# Shaping a nanobody against UPF0122 protein IAB14_05040

An isoleucine near the N terminus, set among charged neighbors, lay at the heart of the binding site on UPF0122 protein IAB14_05040 from Eubacteriales. The binder was a nanobody, numbered here sequentially along its chain, as is the target. All structures and binding outcomes below were computed, and none was measured.

Target sequence: MEREKDIRIGILNDYYGSMLTDYQREMVRLYYDRDLSLAEIAEQYGVSRQAVREVLVRSRQKLLEWEDRLHLLAKLASVADKIEALIDRTDDPVLTTALQAILAEVKDI

Starting nanobody: QVQLQESGGGLVQAGGSLRLSCAVSGITLSGTYMYWYRQAPGKQRELVAIILSVIIKRYADSAKGRFTISRDNTKNTVYLQMDNLKPEDTAVYYCNARKGSADYWGQGTQVTVSS

That isoleucine, target Ile11, met the nanobody's second binding loop, CDR2, which also reached across to target Leu73, Ala77, Ala80 and Leu103. Around this nonpolar surface, acidic target residues such as Asp14, Asp33 and Asp81 paired with binder arginines. Each trial mutated the best design so far, called the parent, and was compared with it.

## CDR2 and the acidic rim

In trial 1, Val54Leu with Ile55Val was computed to be unfavorable, and the parent was kept. At the tip of CDR2, Val54 had touched target Ala80, Glu84 and Leu103, whereas leucine reached only Leu103. The shorter Val55 held target Leu103 and Lys107 but lost Ala80 and Val106. Poorer packing probably outweighed a new salt bridge between binder Asp61 and target Arg34.

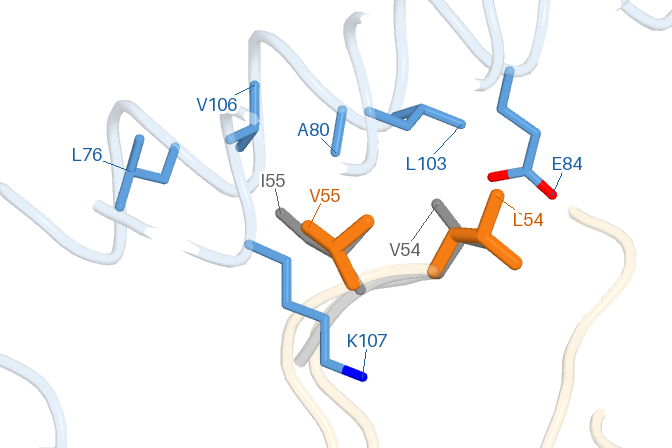
Val54Leu and Ile55Val, with old side chains in gray, new ones in orange, and target residues including Ala80 and Leu103 in blue. The close-ups each come from a single predicted structure, whose polar contacts are dashed; the discussion ignores those that don't recur across predictions.

Trial 2 combined Arg58Lys in CDR2 with Arg98Gln in CDR3, and computed binding went up. Lys58 preserved the arginine's salt bridges to target Asp14 and Asp33, its hydrogen bond to the Gly10 backbone and its contact with Ile11. Gln98 gave up a salt bridge to target Asp6 and only grazed Arg8. Binder Asp61 paired with target Arg34, while binder Ile50 left target Ile7. Lysine may have fitted the acidic pair better, but neither mutation was tested alone. Both entered the parent.

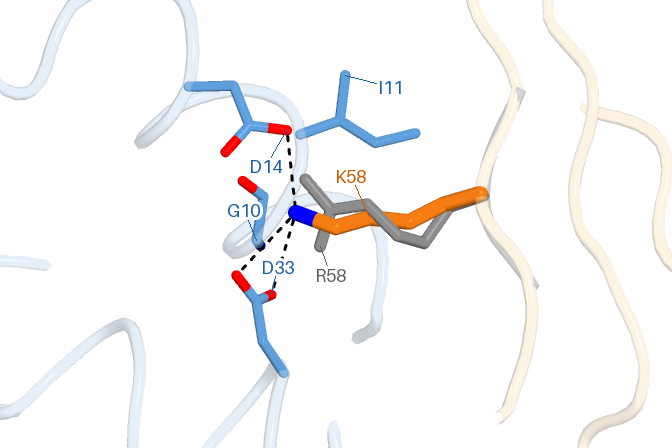
Arg58Lys beside target Gly10, Ile11, Asp14 and Asp33.

With Ile50Trp in trial 3, computed binding went down sharply, and the mutation was dropped. Isoleucine at this CDR2 position had rested against target Ile11, and tryptophan reached Ile7 as well. The added contact did not explain the loss, although the bulky ring may have crowded the interface.

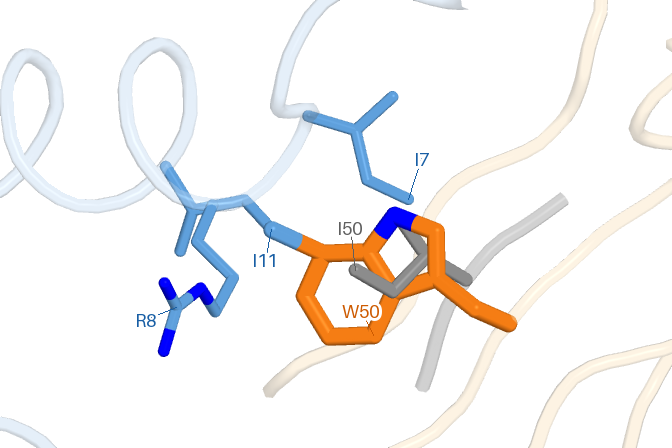
Ile50Trp beside target Ile7, Arg8 and Ile11.

Leu52Ile and the reversion Lys58Arg, in trial 4, were computed to be strongly unfavorable, so the parent stood. Binder residue 52 shifted from target Ala77 to Leu73. Arg58 kept target Ile11 and Asp14 but lost Asp33 and the Gly10 hydrogen bond, and binder Asp61 parted from target Arg34. Since arginine had reached Asp33 and Gly10 in the starting design, the β-branched Ile52 may have contributed by reseating the loop.

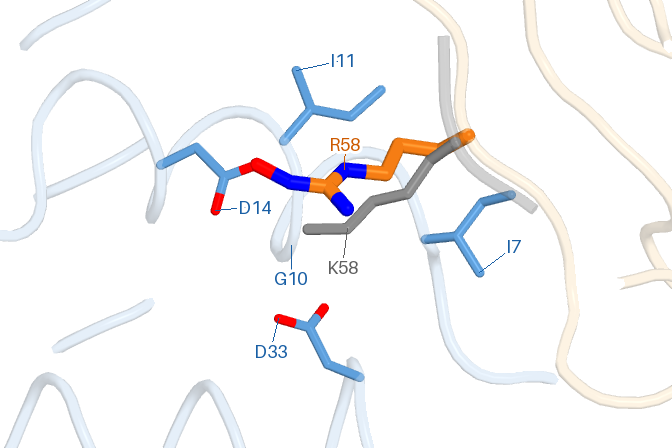
Lys58Arg near target Gly10, Ile11, Asp14 and Asp33.

## The CDR2 tip and the nonpolar surface

Trial 5 introduced Ser53Ile and Val54Phe, and computed binding went down steeply. Ser53 had lain against target Ala77, and Val54 against target Glu84 and Leu103. The variant could not be placed reliably on the target and was discarded. Two larger side chains may have been too much for a turn so close to a helix.

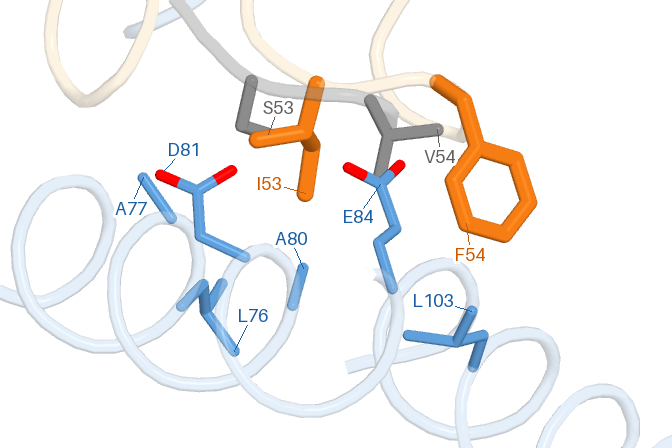
Ser53Ile and Val54Phe with target Ala77, Ala80, Glu84 and Leu103.

In trial 6, Val54Ala with Ile56Leu was computed to be highly unfavorable and was set aside. Ala54 still touched target Glu84 but fell short of Leu103. Leu56 retained target Leu73 and Ala77 while trading Ile11 for Tyr15, and binder Lys58 lost its hydrogen bond to target Gly10. New packing elsewhere, on target Ile7 and Leu76, did not compensate, suggesting that the particular contacts mattered more than nonpolar contact in general.

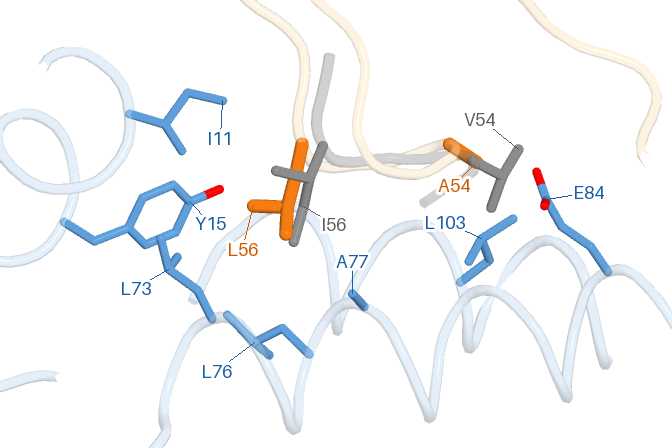
Val54Ala and Ile56Leu among target Ile11, Tyr15, Leu73, Glu84 and Leu103.

Ile56Pro alone, in trial 7, sent computed binding far down, leaving the parent in place. Isoleucine had spanned target Ile11, Leu73 and Ala77, linking separate helices, and no dependable binding mode emerged without it. Proline has less reach, restricts the backbone and lacks an amide hydrogen, so it could have disturbed both packing and loop shape.

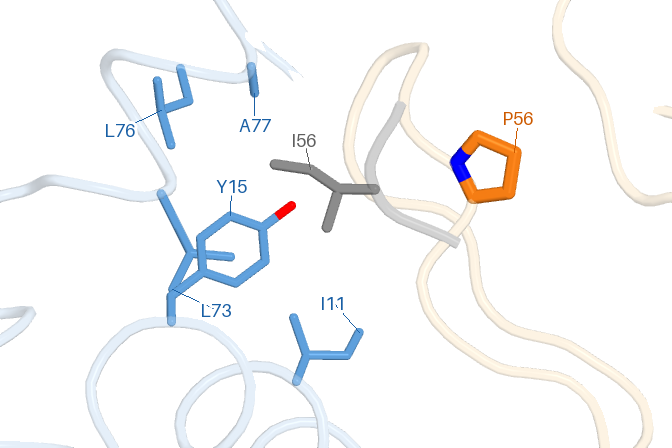
Ile56Pro laid onto the parent's pose, near target Ile11, Tyr15, Leu73 and Ala77.

Trial 8 tested Ile55Met, which was computed to be unfavorable and was not retained. Methionine kept target Ala80, Val106 and Lys107 but lost Leu103, even as binder Tyr35 and Ile50 gained target Ile7. A flexible, unbranched chain apparently filled this patch less well than a branched one.

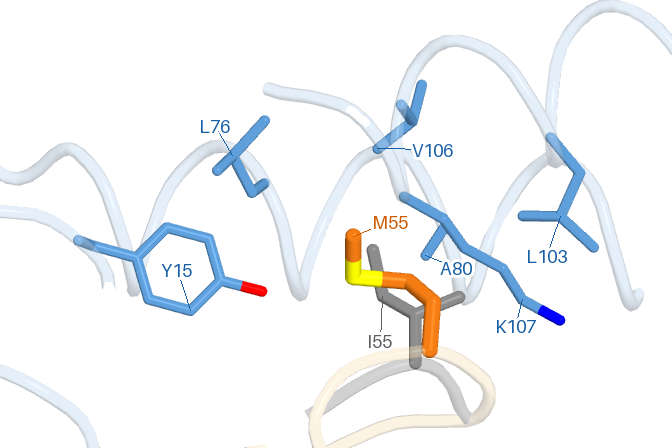
Ile55Met beside target Ala80, Leu103, Val106 and Lys107.

When trial 9 paired Ile50Val with Ile55Pro, computed binding went down by a wide margin, and neither was kept. Val50 touched target Ile7 as well as Ile11, and Pro55 retained all the isoleucine's partners. Binder Ile56 gained target Leu76, but binder Val54 lost target Leu103. These modest changes hardly explained so large a drop; backbone strain from proline was one possibility.

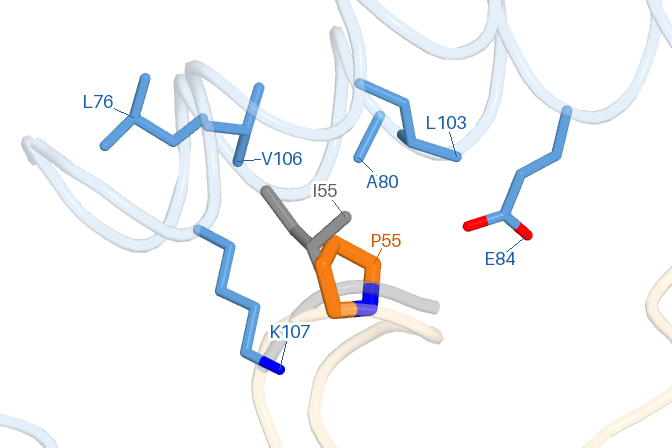
Ile55Pro with target Ala80, Glu84, Leu103, Val106 and Lys107.

## Along the length of CDR2

Leu52Arg, in trial 10, left computed binding about level, so the parent remained. Arginine lay on target Ala77 as leucine had, and binder Ile56 gained target Tyr15. The nonpolar stem of arginine could presumably stand in for leucine, while its charged end found no salt bridge.

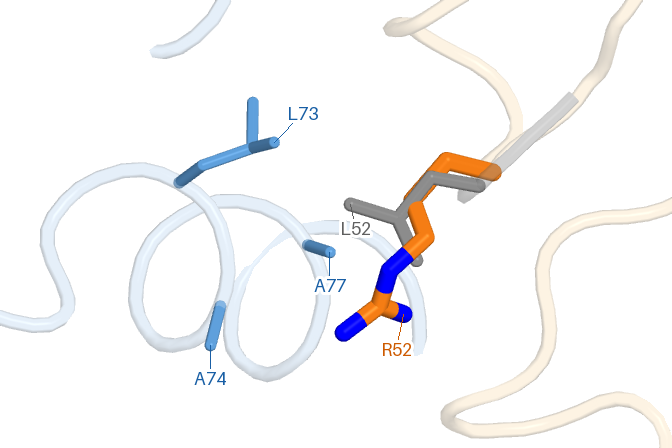
Leu52Arg beside target Leu73, Ala74 and Ala77.

The mutations of trial 11, Val54Arg and Ile56Leu, were computed to be severely unfavorable and were rejected. Val54 had touched target Glu84 and Leu103, and Ile56 target Ile11, Leu73 and Ala77, but the variant's placement was too uncertain to assign contacts. A positive charge introduced near target Glu84 was evidently not enough. Because Ile56Leu also appeared in trial 6, it may have contributed to both losses.

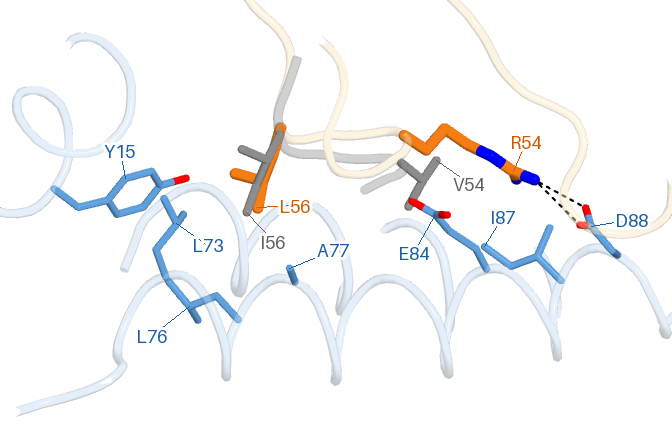
Val54Arg and Ile56Leu with target Tyr15, Leu73, Ala77, Glu84 and Asp88.

Trial 12 brought together Leu52Phe and Lys58Ile, and computed binding went down heavily. The variant gave no trustworthy complex and went no further. Leu52 had simply rested on target Ala77, whereas Lys58 had bonded to target Asp14, Asp33 and the Gly10 backbone, which an isoleucine side chain cannot do. Given the tolerance of position 52 in trial 10, the lost charge was the likelier cause.

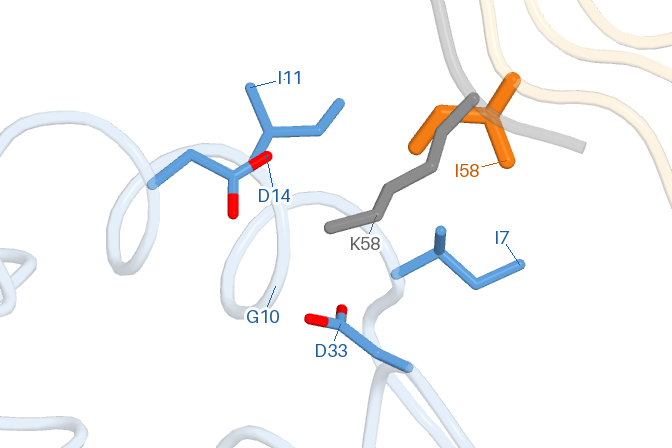
Lys58Ile near target Gly10, Ile11, Asp14 and Asp33.

In trial 13, Ile55Val with Lys57Leu was computed to be roughly neutral, and the parent was unchanged. Val55 lost target Ala80 but held Leu103, Val106 and Lys107. Neither side chain at binder position 57 engaged the target steadily. Binder Ile56 gained target Tyr15 and Leu76, and binder Ile50 gained target Arg8. The apparent tolerance of Val55 pointed to Val54Leu as the costlier mutation in trial 1, although the backgrounds differed.

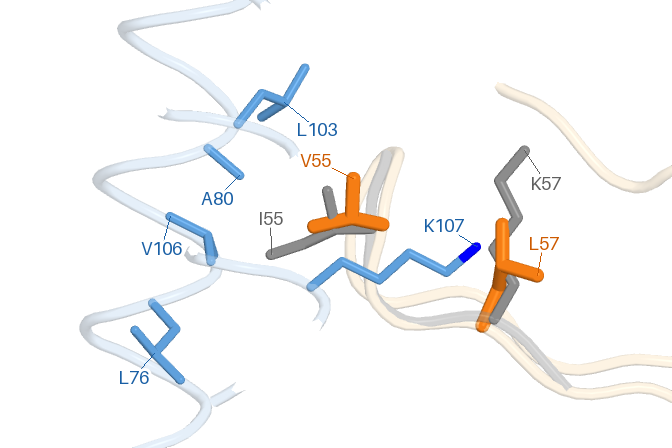
Ile55Val and Lys57Leu with target Ala80, Leu103, Val106 and Lys107.

## CDR1, CDR3 and the edges of the site

Tyr35Lys, in trial 14, was computed to be favorable and joined the parent. This CDR1 tyrosine had only brushed target Arg8, and lysine made no lasting contact at all. Elsewhere, binder Ile50 regained target Ile7, while binder Gln98 formed a hydrogen bond to target Asp6 and settled against Arg8. The benefit therefore seemed indirect, perhaps because removing the ring let its neighbors approach the target.

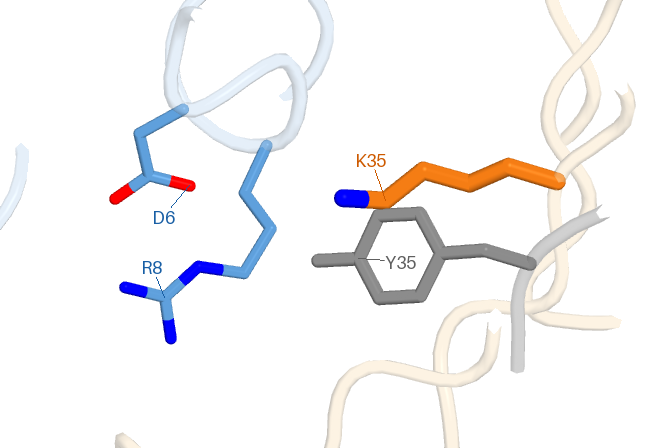
Tyr35Lys with target Asp6 and Arg8.

After Leu52Tyr in CDR2 and Asp103Asn in CDR3 were introduced in trial 15, computed binding went up, and both were carried forward. Tyr52 covered target Leu73 and Ala77, as leucine had in this parent, and binder Val54 regained target Ala80. Binder residue 103 had no stable contact before or after. The ring may have covered the helix more fully, or removing a negative charge may have suited the acidic site; the trial did not separate these effects.

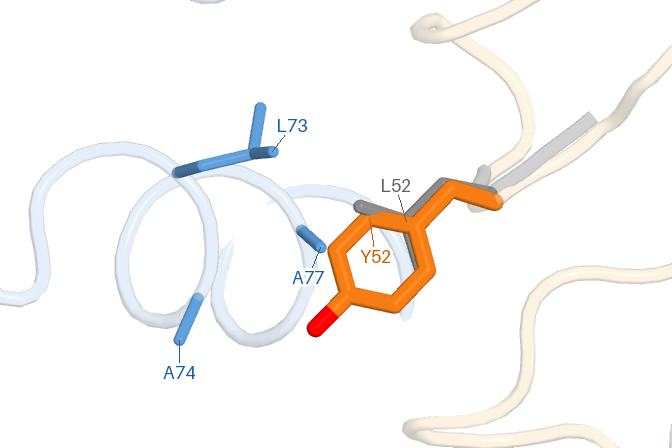
Leu52Tyr beside target Leu73, Ala74 and Ala77.

Trial 16 placed Ser30Phe and Tyr33Arg in CDR1, and computed binding went down drastically. Ser30 had formed a hydrogen bond to target Asp81, and Tyr33 had leaned on target Arg8 and Ile11. The variant had no well-defined position on the target and was dropped. Phenylalanine could not supply that hydrogen bond, and arginine may have been repelled by target Arg8, so either could have been responsible.

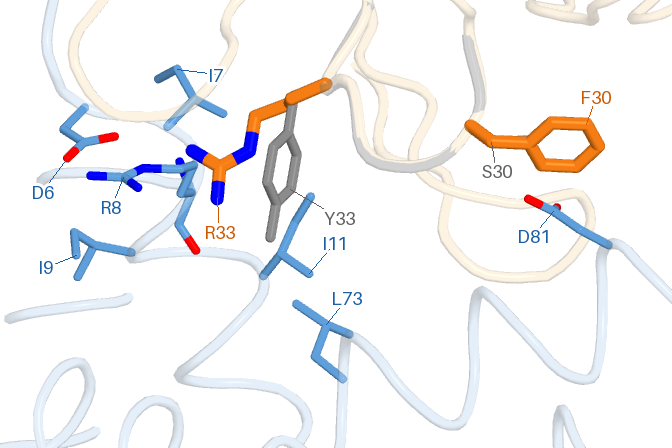
Ser30Phe and Tyr33Arg laid onto the parent's pose, near target Arg8, Ile11 and Asp81.

## The interface as a whole

The best design came from trial 15 and carried Tyr35Lys, Leu52Tyr, Arg58Lys, Arg98Gln and Asp103Asn. Its computed binding was far better than that of the starting nanobody, and its interface was predicted with confidence.

Final nanobody: QVQLQESGGGLVQAGGSLRLSCAVSGITLSGTYMKWYRQAPGKQRELVAIIYSVIIKKYADSAKGRFTISRDNTKNTVYLQMDNLKPEDTAVYYCNAQKGSANYWGQGTQVTVSS

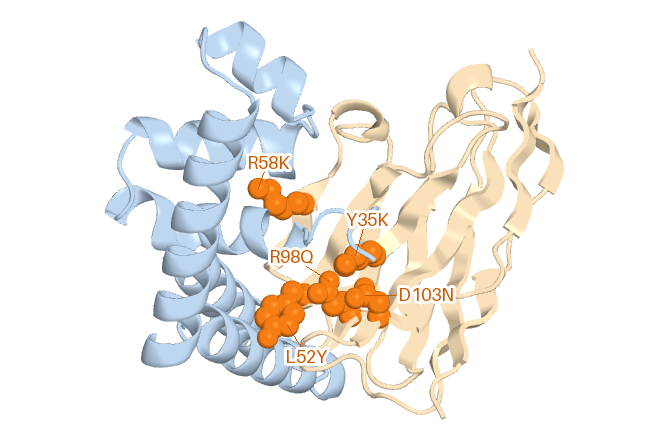
The final complex, with the target in pale blue, the binder in pale orange, and side chains that differ from the start as orange spheres.

The predictions favored a binder with compact, branched, nonpolar side chains at the center: Ile50 on target Ile7 and Ile11, Val54 and Ile55 around target Ala80 and Leu103, and Ile56 between target Ile11 and Leu73. Binder position 52 was more permissive, accepting arginine and holding tyrosine in the best design. At the rim, the favored arrangement set binder Lys58 between target Asp14 and Asp33, Gln98 against target Asp6, Ser30 against target Asp81 and Tyr33 over target Arg8, with lysine preferred to tyrosine at binder position 35. The framework residues Arg45, Asp61 and Arg71 added salt bridges to target Glu4, Arg34, and Asp81 with Glu84, respectively.

The predictions argued most directly against tryptophan at binder position 50, methionine at 55 and proline at 56. On the weaker evidence of paired mutations, they also discouraged replacing Val54, enlarging the CDR2 tip, putting proline at 55, removing the charge at 58, and giving up Ser30 and Tyr33 together.